# Fitting a nanobody to the helices of MntR

How does a binder grip a surface where oily side chains lie among charged ones? It has to cover the nonpolar patches without stranding a charge away from water or forcing like charges together. A largely helical site on the bacterial transcriptional regulator MntR poses this problem.

Target sequence: MTKNEEVLSSNLACFKKKTNNLQGFIQVRAAHRRELIDDYIELIADLIQERGEARQVDLALRLGVTQPTVAKMLKKLIASSLIKHKRYCGVSLTKQGRQLAYENHIRHKIVKTFLIDLGINKKIAQRDAEGIEHHVSNETLLAFIQFSKRFNK

Starting nanobody: EVQLVESGGGVVQPGGSLRLSCAASGFSIEFFALYWYRQAAGIERELIASIFNEDDIKYVDSVKGRFTISRDNSENTMYLQMNSLRAEDTGLYYCAAQLAVDSTPYGPTGKYWGQGTLVTVSS

In silico complex, binder last:
Amino acid sequence: MTKNEEVLSSNLACFKKKTNNLQGFIQVRAAHRRELIDDYIELIADLIQERGEARQVDLALRLGVTQPTVAKMLKKLIASSLIKHKRYCGVSLTKQGRQLAYENHIRHKIVKTFLIDLGINKKIAQRDAEGIEHHVSNETLLAFIQFSKRFNK
Amino acid sequence: EVQLVESGGGVVQPGGSLRLSCAASGFSIEFFALYWYRQAAGIERELIASIFNEDDIKYVDSVKGRFTISRDNSENTMYLQMNSLRAEDTGLYYCAAQLAVDSTPYGPTGKYWGQGTLVTVSS
């Protein structure tokens, strides 16, 4: 894979292939990883607030997965600078991790609110917001916010 | 139309208190990082307080312990409670707002600014 293919795939559905089976699998796995990252970050924040610490064993129990599975993900989150390792205390969120959690929440709420204001059912708006929120510019998010404020006057 | 309007400035003696308000229209402040800046005569505008969310509030050292930033999303208004005012706190106070999400790789959105409210601390 060339560096130009990496750029093109970040811009949606770039193509030199006649079949998209591998691309579809990679995209599903990437979306699943992003969702897992968000789940871990939120759970870590919740455990720290509830107990003062987030430990690997507690994450495994809450997520219904094995401790080796959690350990693999925590290593990836550390490599991404979203959490940091703490012996005997487990893990904590970096400033970047807390920022990511908050920004994802805000982005989701902006898009969901806009979709509901358009007349979309709450359940569908929730699902569609998850699919849209990472694919719109800040200019578009600002337009959604301004529309929703005007609409609810 | 997007607007930020400051109010609550005035003349006060040293040691006194003022509460500044920043009312927003055209957008819901809940989605924004909010800031107070001040500008003394002949000096560049300086950031003095910020609120990103309830867990991420920051102050410059010169106002820490004396000023409190807060927000009321239901009234779409941000506040700055200023206590133990000193002569060096005199200046124009501006509120600013910036969308609370990370910018794309192409840079952040700009800030919306109010027009400022004058605070004069003199005996």
């Amino acid at each position: 894979m060339t560096k130009n293919e990496e750029v093109l795939s970040s811009n949606l559905a770039c193509f030199k292939k006649k079949t998209n089976n591998l691309q579809g699998f990679i995209q599903v796995r990437a979306a699943h990883r992003r969702e897992l990252i968000d789940d871990y970050i939120e759970l870590i924040a919740d455990l720290i607030q509830e107990r003062g610490e987030a430990r690997q064993v507690d994450l495994a129990l809450r997520l219904g997965v094995t401790q080796p599975t959690v350990a693999k993900m925590l290593k990836k989150l550390i490599a991404s600078s979203l959490i940091k390792h703490k012996r005997y205390c487990g893990v904590s969120l970096t400033k970047q991790g807390r920022q990511l959690a908050y920004e994802n929440h805000i982005r989701h709420k902006i898009v969901k609110t806009f979709l509901i204001d358009l007349g979309i059912n709450k359940k569908i708006a929730q699902r569609d917001a998850e699919g849209i929120e990472h694919h719109v510019s800040n200019e578009t998010l600002l337009a959604f916010i301004q529309f929703s404020k005007r609409f609810n006057k | 139309e997007v607007q930020l309007v400051e109010s609550g400035g005035g003349v006060v003696q040293p040691g006194g208190s003022l509460r500044l308000s920043c009312a927003a229209s055209g957008f819901s402040i809940e989605f924004f990082a909010l800031y107070w800046y001040r500008q003394a005569a002949g000096i560049e505008r300086e950031l003095i307080a910020s609120i990103f969310n309830e867990d991420d509030i920051k102050y410059v050292d010169s106002v820490k312990g004396r000023f409190t930033i807060s927000r009321d999303n239901s009234e779409n208004t941000m506040y700055l409670q200023m206590n133990s005012l000193r002569a060096e706190d005199t200046g124009l106070y501006y509120c600013a707002a910036q969308l609370a999400v990370d910018s794309t790789p192409y840079g952040p959105t700009g800030k919306y600014w109010g027009q400022g409210t004058l605070v004069t601390v003199s005996s």

All structures and binding changes here are computed, and none has been checked by experiment. Numbering runs sequentially along each chain, not by an antibody scheme.

At the start, the binder's Phe31 and Phe32 in CDR1 together cover target Ile106, Ile110, Leu142 and Ile145. CDR2 meets target Tyr102, and CDR3 reaches target Arg107 and Asn138. Each step edits the template, meaning the best binder so far, and is compared with it.

## CDR2 and CDR3 along the helices

Step 1. After Leu99 to Tyr and Thr104 to Ser, does predicted binding go down?

Result: Yes, it goes down, and the template stays. Leu99 rests against target Asn138 and Leu142, while Thr104 only grazes that asparagine. The variant cannot be placed reliably, so contacts do not explain the loss.

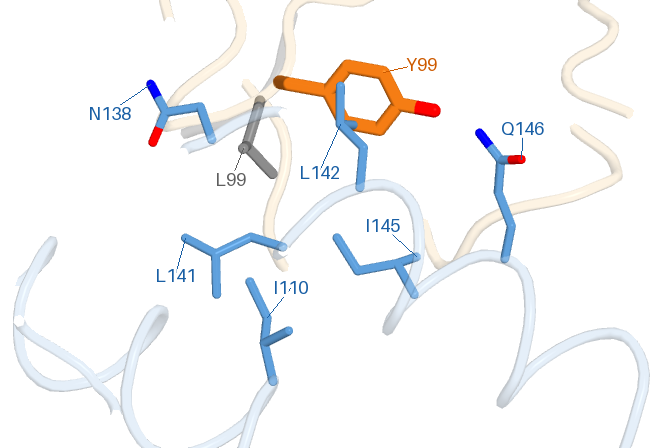
Leu99 to Tyr, laid onto the earlier pose near target Asn138, Leu141 and Leu142, with the old side chain gray, the new one orange and target residues blue. Here and below, any dashes link polar atoms that lie close in one sampled model; the description keeps to bonds found in a majority of the models.

Step 2. Would the Phe52 to Lys variant bind more weakly than the template, or more strongly?

Result: Far more strongly, by prediction, and it becomes the template. Phe52 lies against target Gln99 and Tyr102. Lysine keeps the packing and backbone hydrogen bond with that tyrosine and adds a salt bridge to target Glu103. Binder Lys58 also no longer sits near the like charge of target Lys95. Better charge pairing probably explains the gain.

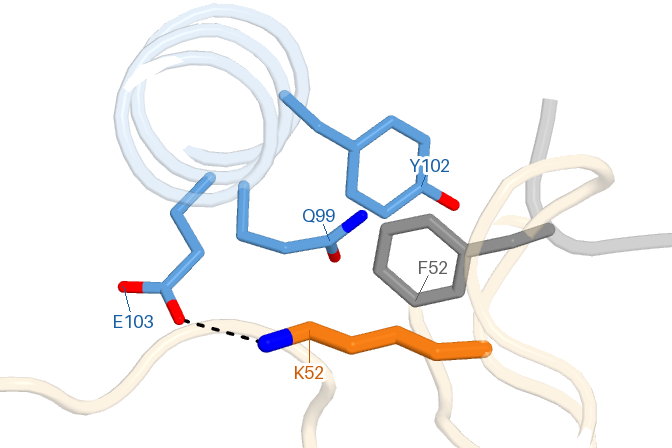
Phe52 to Lys beside target Gln99, Tyr102 and Glu103.

Step 3. Where does Asp56 to Gln with Gly107 to Ile belong: stronger binder, weaker binder or no change?

Result: Weaker binder, as modelled, so neither edit is kept. Gln56 hydrogen-bonds to target Gln99, where aspartate simply packs. Ile107 loses glycine's backbone hydrogen bond to target Asn138, and binder Lys52 stops packing against target Tyr102. Position 107 may lack room for a side chain, though either edit could be responsible.

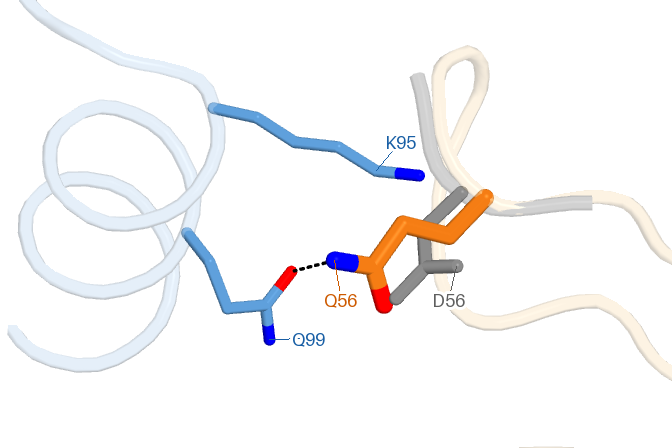
Asp56 to Gln near target Lys95 and Gln99.

Step 4. What do Asn53 to Trp and Asp102 to Tyr do to affinity?

Result: They sharply reduce predicted affinity and are dropped. In the template, Asn53 leans on target Tyr102, and Asp102 skims target Glu103 and Asn138. Two large rings may be hard to fit, but the variant has no dependable pose to show this.

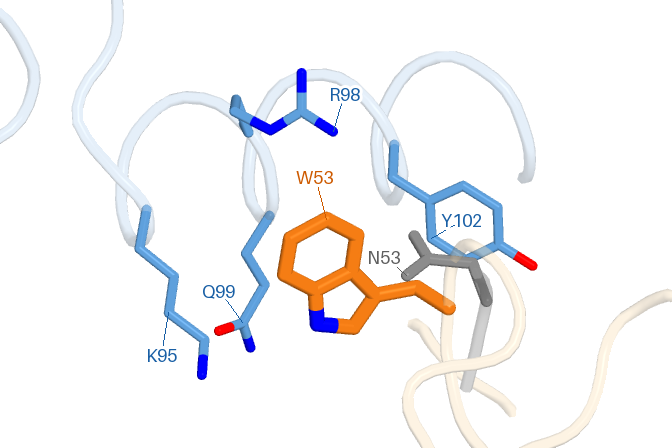
Asn53 to Trp near target Lys95, Arg98, Gln99 and Tyr102.

Step 5. In which direction, if any, does Asp102 to Leu move binding?

Result: Downward in the prediction, so aspartate stays. Leucine packs against target Glu103, which aspartate hardly reaches. Covering a carboxylate with hydrocarbon may cost it water while offering no polar partner in return.

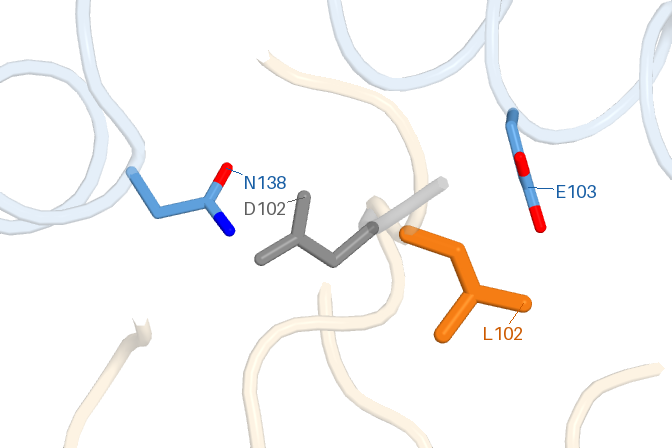
Asp102 to Leu with target Glu103 and Asn138.

## From the CDR1 rim to the middle of the site

Step 6. After Gly26 to Thr and Ser28 to Asp, does predicted binding fall?

Result: No, it rises, and both edits enter the template. Thr26, like glycine, only brushes target Gln146 and Lys149. Asp28 turns serine's faint contact with that lysine into a salt bridge, and binder Asp102 gains a backbone hydrogen bond to target Glu103. The charge pair is a plausible contributor, but neither edit is tested alone.

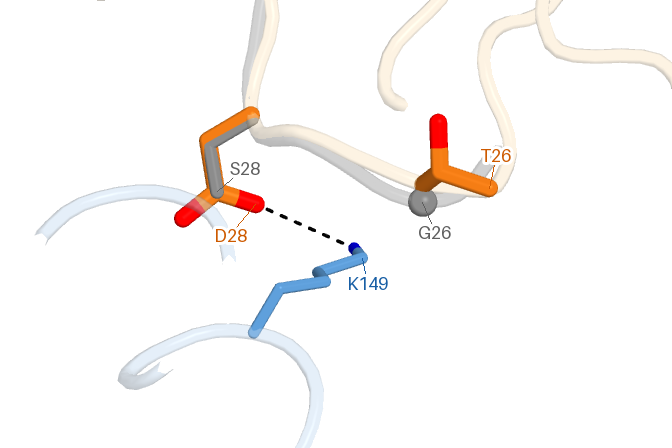
Ser28 to Asp and Gly26 to Thr with target Lys149.

Step 7. Would Val101 to Tyr with Tyr106 to Trp weaken binding or strengthen it?

Result: The model expects much weaker binding, and both edits are set aside. Val101 sits against target Ile106 and Arg107, with a backbone hydrogen bond to target Asn138. Tyr101 keeps only the isoleucine of these and adds target Glu103. Trp106 spreads from target Ser137 onto Gln27, His135 and Val136, but binder Lys52, Asp102 and Thr109 lose contacts. A wider footprint in one place may disturb the fit elsewhere.

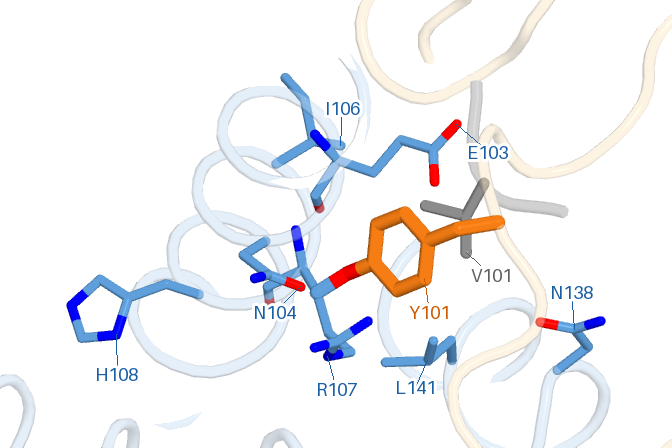
Val101 to Tyr among target Glu103, Ile106, Arg107 and Asn138.

Step 8. Does Asn53 to Tyr count as a stronger binder, a weaker binder or no change?

Result: A far weaker binder, as computed, so asparagine stays. Tyr53 still touches target Tyr102, but neighbouring binder Lys52 loses its hold on that residue and its salt bridge to target Glu103. Bulk here seems to displace the lysine, a reading compatible with the tryptophan variant of step 4.

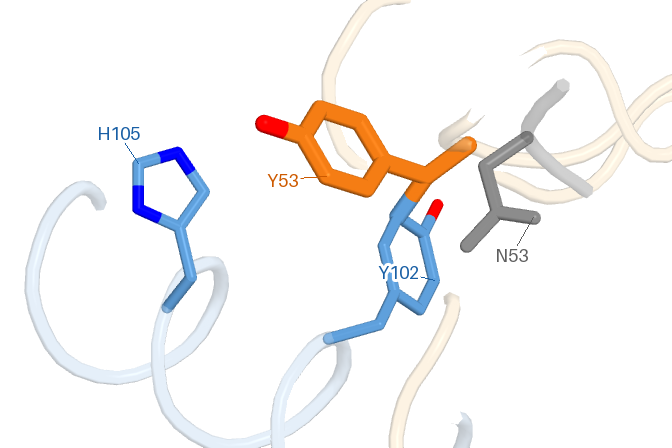
Asn53 to Tyr beside target Tyr102 and His105.

Step 9. What does Ser103 to Ala do to affinity?

Result: It leaves predicted affinity about level, and the template stands. Serine is only marginally in touch with target Arg107, Val136 and Asn138, and alanine has no lasting contact. Nearby CDR3 contacts shift, with hydrogen bonds to target Glu103 and Asn138 lost at no evident cost.

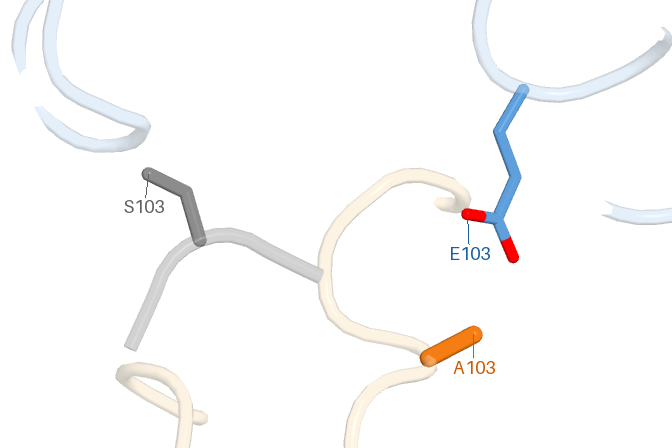
Ser103 to Ala near target Glu103, with the old binder laid onto the new pose.

## The nonpolar patch and its polar border

Step 10. After Phe31 to Tyr and Pro105 to Gly, does predicted binding drop?

Result: No, it improves, and both edits are carried forward. Tyr31 covers the same target residues as phenylalanine: Ile106, Lys109, Ile110 and Ile145. Gly105 grazes target Arg107 and Asn138, whereas proline has no stable contact. Binder Ser103 now hydrogen-bonds to target Glu103 and binder Thr104 meets target Leu100, while some other CDR3 contacts lapse. Removing proline may let the loop resettle, but the credit cannot be divided.

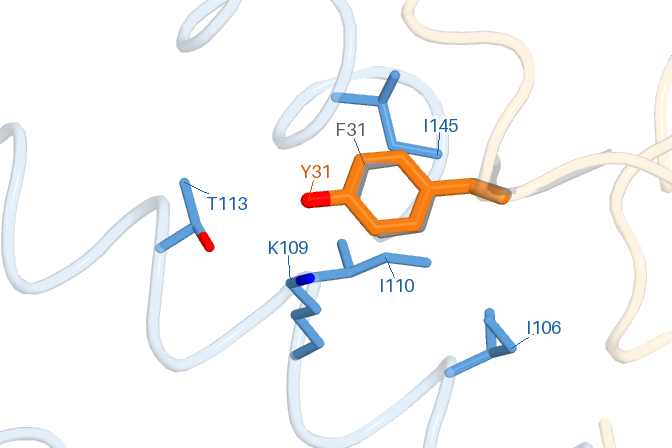
Phe31 to Tyr with target Ile106, Lys109, Ile110 and Ile145.

Step 11. Would the Gly110 to Val variant bind more weakly than the template, or more strongly?

Result: Probably neither, since the predictions are roughly equal, and glycine stays. Both residues only skim target Leu142, so the added hydrocarbon apparently finds little to cover.

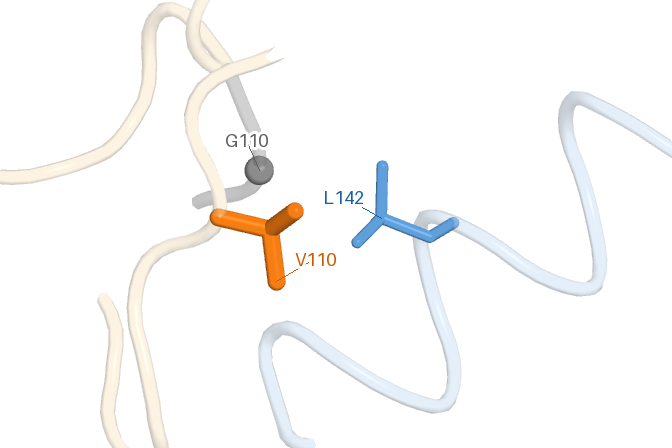
Gly110 to Val near target Leu142.

Step 12. Which describes Lys52 to Ser with Thr109 to Ser: stronger binder, weaker binder or no change?

Result: A much weaker binder in the model, so the template holds. Ser52 gives up lysine's contacts with target Tyr102 and Glu103, including the salt bridge. Ser109 loses just a light touch on target Leu142, though binder Leu99 also leaves that residue. The loss agrees with the value of lysine in step 2, without isolating it.

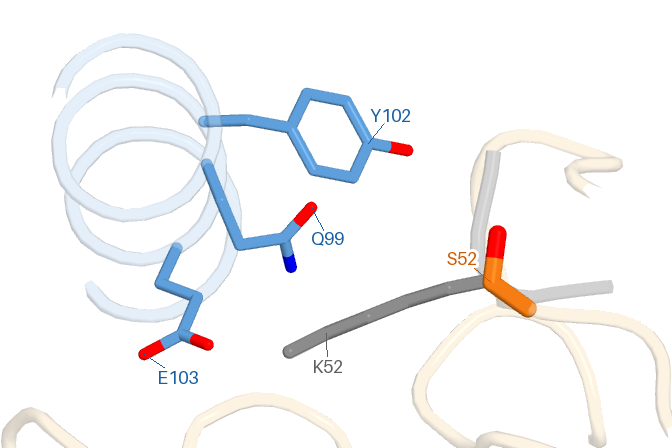
Lys52 to Ser with target Gln99, Tyr102 and Glu103.

Step 13. What does Val101 to Tyr do to affinity on its own?

Result: It greatly reduces predicted affinity, so valine stays. Tyrosine retains valine's contacts with target Glu103 and Ile106 but loses target Arg107. Binder Ser103 loses its hydrogen bonds to that glutamate, and binder Lys52 its packing on target Tyr102. The ring is probably too large here, and could by itself account for step 7.

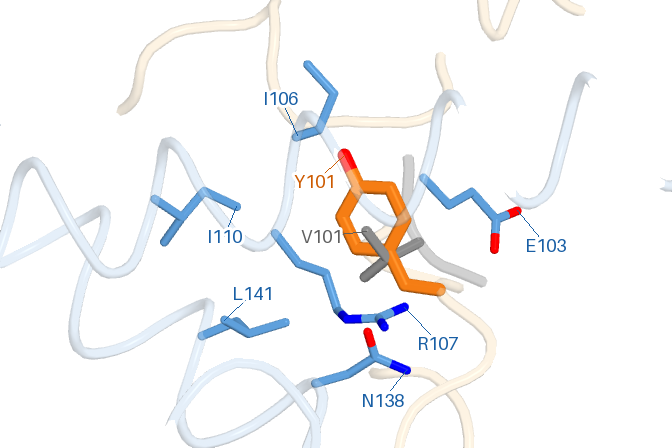
Val101 to Tyr among target Glu103, Ile106, Arg107 and Ile110.

Step 14. Which way, if any, does binding move with Tyr31 to Trp and Ser103 to Arg?

Result: Downward, by prediction, and neither edit is kept. Trp31 covers the same patch as tyrosine. Arg103 trades serine's hydrogen bonds to target Glu103 for a glancing contact, so opposite charges do not guarantee a salt bridge. Either edit may carry the cost.

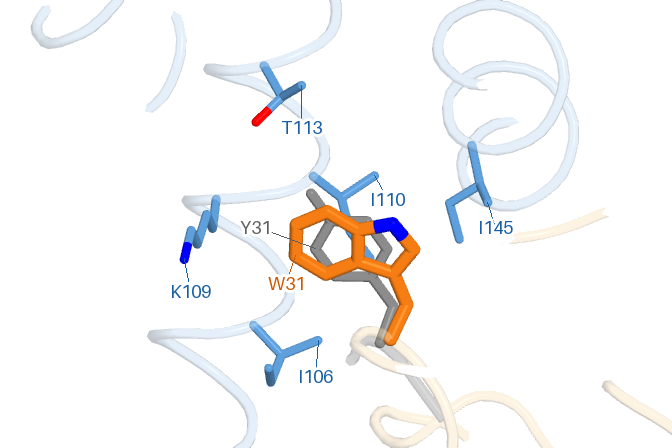
Tyr31 to Trp with target Ile106, Lys109, Ile110 and Ile145.

## The CDR3 tip and the outer edges

Step 15. After Asp55 to Gly and Gly107 to Phe, does predicted binding go down?

Result: Yes, steeply, and the template stays. The edited positions lose their backbone hydrogen bonds to target Lys95 and Asn138, respectively. Phe107 finds target Ser137, but binder Leu99 lifts off target Leu141 and Leu142. As in step 3, bulk at 107 may distort the loop, though a second edit again clouds the cause.

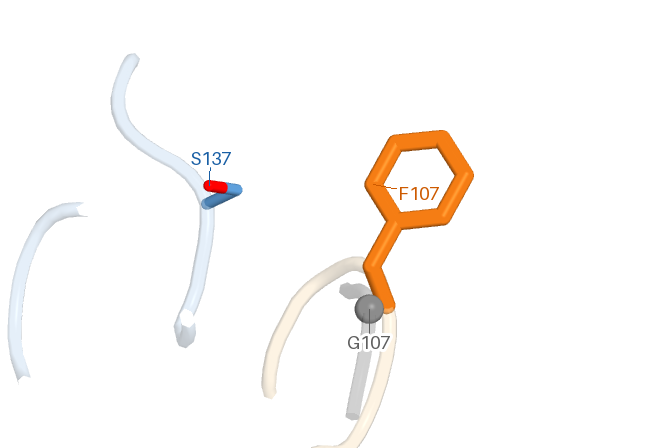
Gly107 to Phe beside target Ser137.

Step 16. Would Gly105 to Tyr with Tyr112 to Trp give weaker binding or stronger?

Result: Probably neither, as modelled binding is about equal, and the edits are not adopted. Tyr105 reaches target Ala30 and Arg34 and hydrogen-bonds to the backbone of target Ala31. Trp112 firms up a faint contact with target Leu142, and binder Asp102 forms a salt bridge with target Arg34. Binder Ser103 loses its hydrogen bonds to target Glu103, so gains and losses may cancel.

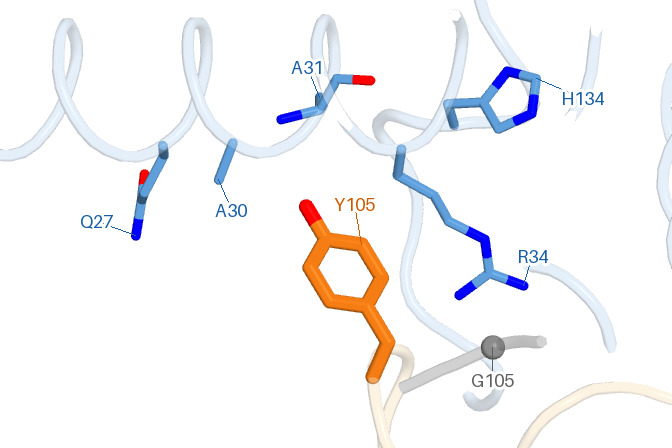
Gly105 to Tyr near target Ala30, Ala31 and Arg34, with the old binder laid onto the new pose.

Step 17. Where does Asp28 to Arg with Gly105 to Asp belong: stronger binder, weaker binder or no change?

Result: A far weaker binder, as predicted by the model, and both edits are dropped. Arg28 forfeits the salt bridge to target Lys149 and lies near the positive charge of target Lys109. Asp105 loses even glycine's light contacts, and binder Val101 leaves target Ile106. Charge reversal is a likely burden, though it is not tested separately.

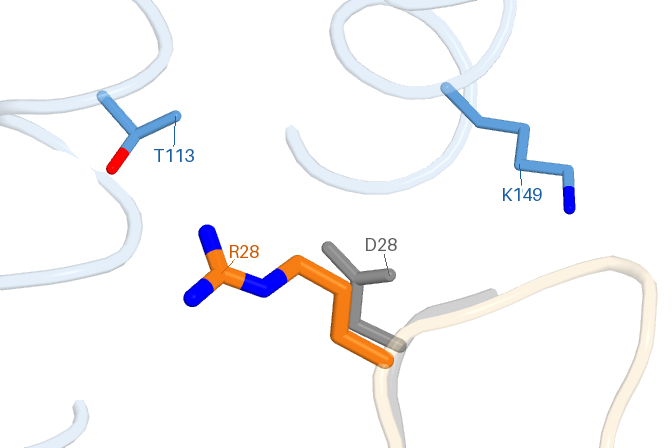
Asp28 to Arg with target Thr113 and Lys149.

Step 18. What does Thr104 to Pro do to affinity?

Result: It leaves computed affinity much the same, and threonine stays. Thr104 rests on target Leu100 and hydrogen-bonds to target Glu103 and Arg107, whereas proline merely brushes target Arg34. New contacts from binder Val101 and Tyr106 may compensate.

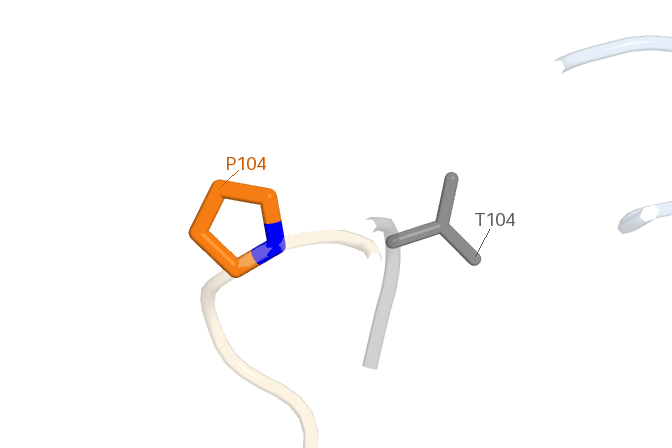
Thr104 to Pro, with the old binder laid onto the new pose and no target residue close enough to draw.

## The whole interface

The best design is the template from step 10, predicted to bind far better than the start. It carries Gly26 to Thr, Ser28 to Asp, Phe31 to Tyr, Phe52 to Lys and Pro105 to Gly.

Final nanobody: EVQLVESGGGVVQPGGSLRLSCAASTFDIEYFALYWYRQAAGIERELIASIKNEDDIKYVDSVKGRFTISRDNSENTMYLQMNSLRAEDTGLYYCAAQLAVDSTGYGPTGKYWGQGTLVTVSS

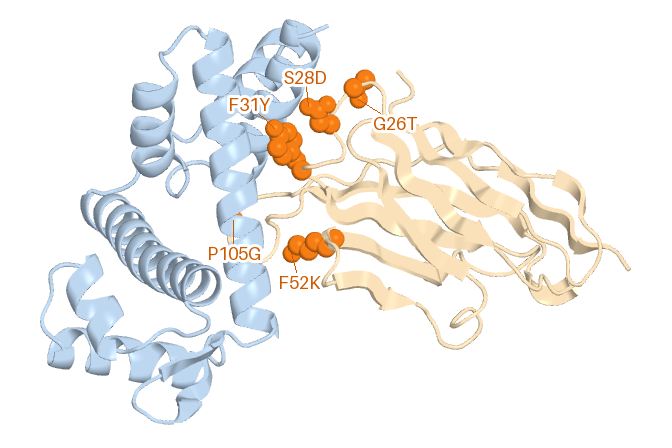
The final complex, with the target pale blue, the binder pale orange and side chains that differ from the start as orange spheres.

The predictions favor a nonpolar core bordered by matched charges. Binder aromatics at 31 and 32, together with Leu99 and a compact Val101, cover target Ile106, Ile110, Leu141, Leu142 and Ile145. The clearest single gain comes from lysine at binder position 52, facing target Glu103. Acidic side chains at binder positions 28 and 30 pair with target Lys149 and Lys109. In CDR3, the favored design has Ser103 bonding to target Glu103 and glycine at 105 and 107, although support for these rests on paired edits.

The predictions argue most clearly against large rings at binder positions 53 and 101, and also against leucine at 102. Paired edits further caution against a short side chain at 52, a positive charge at 28 and bulk at 107. Binder positions 104 and 110 tolerate the single edits tried. Overall, the models favor complementing MntR's charges over enlarging side chains to reach more of its surface.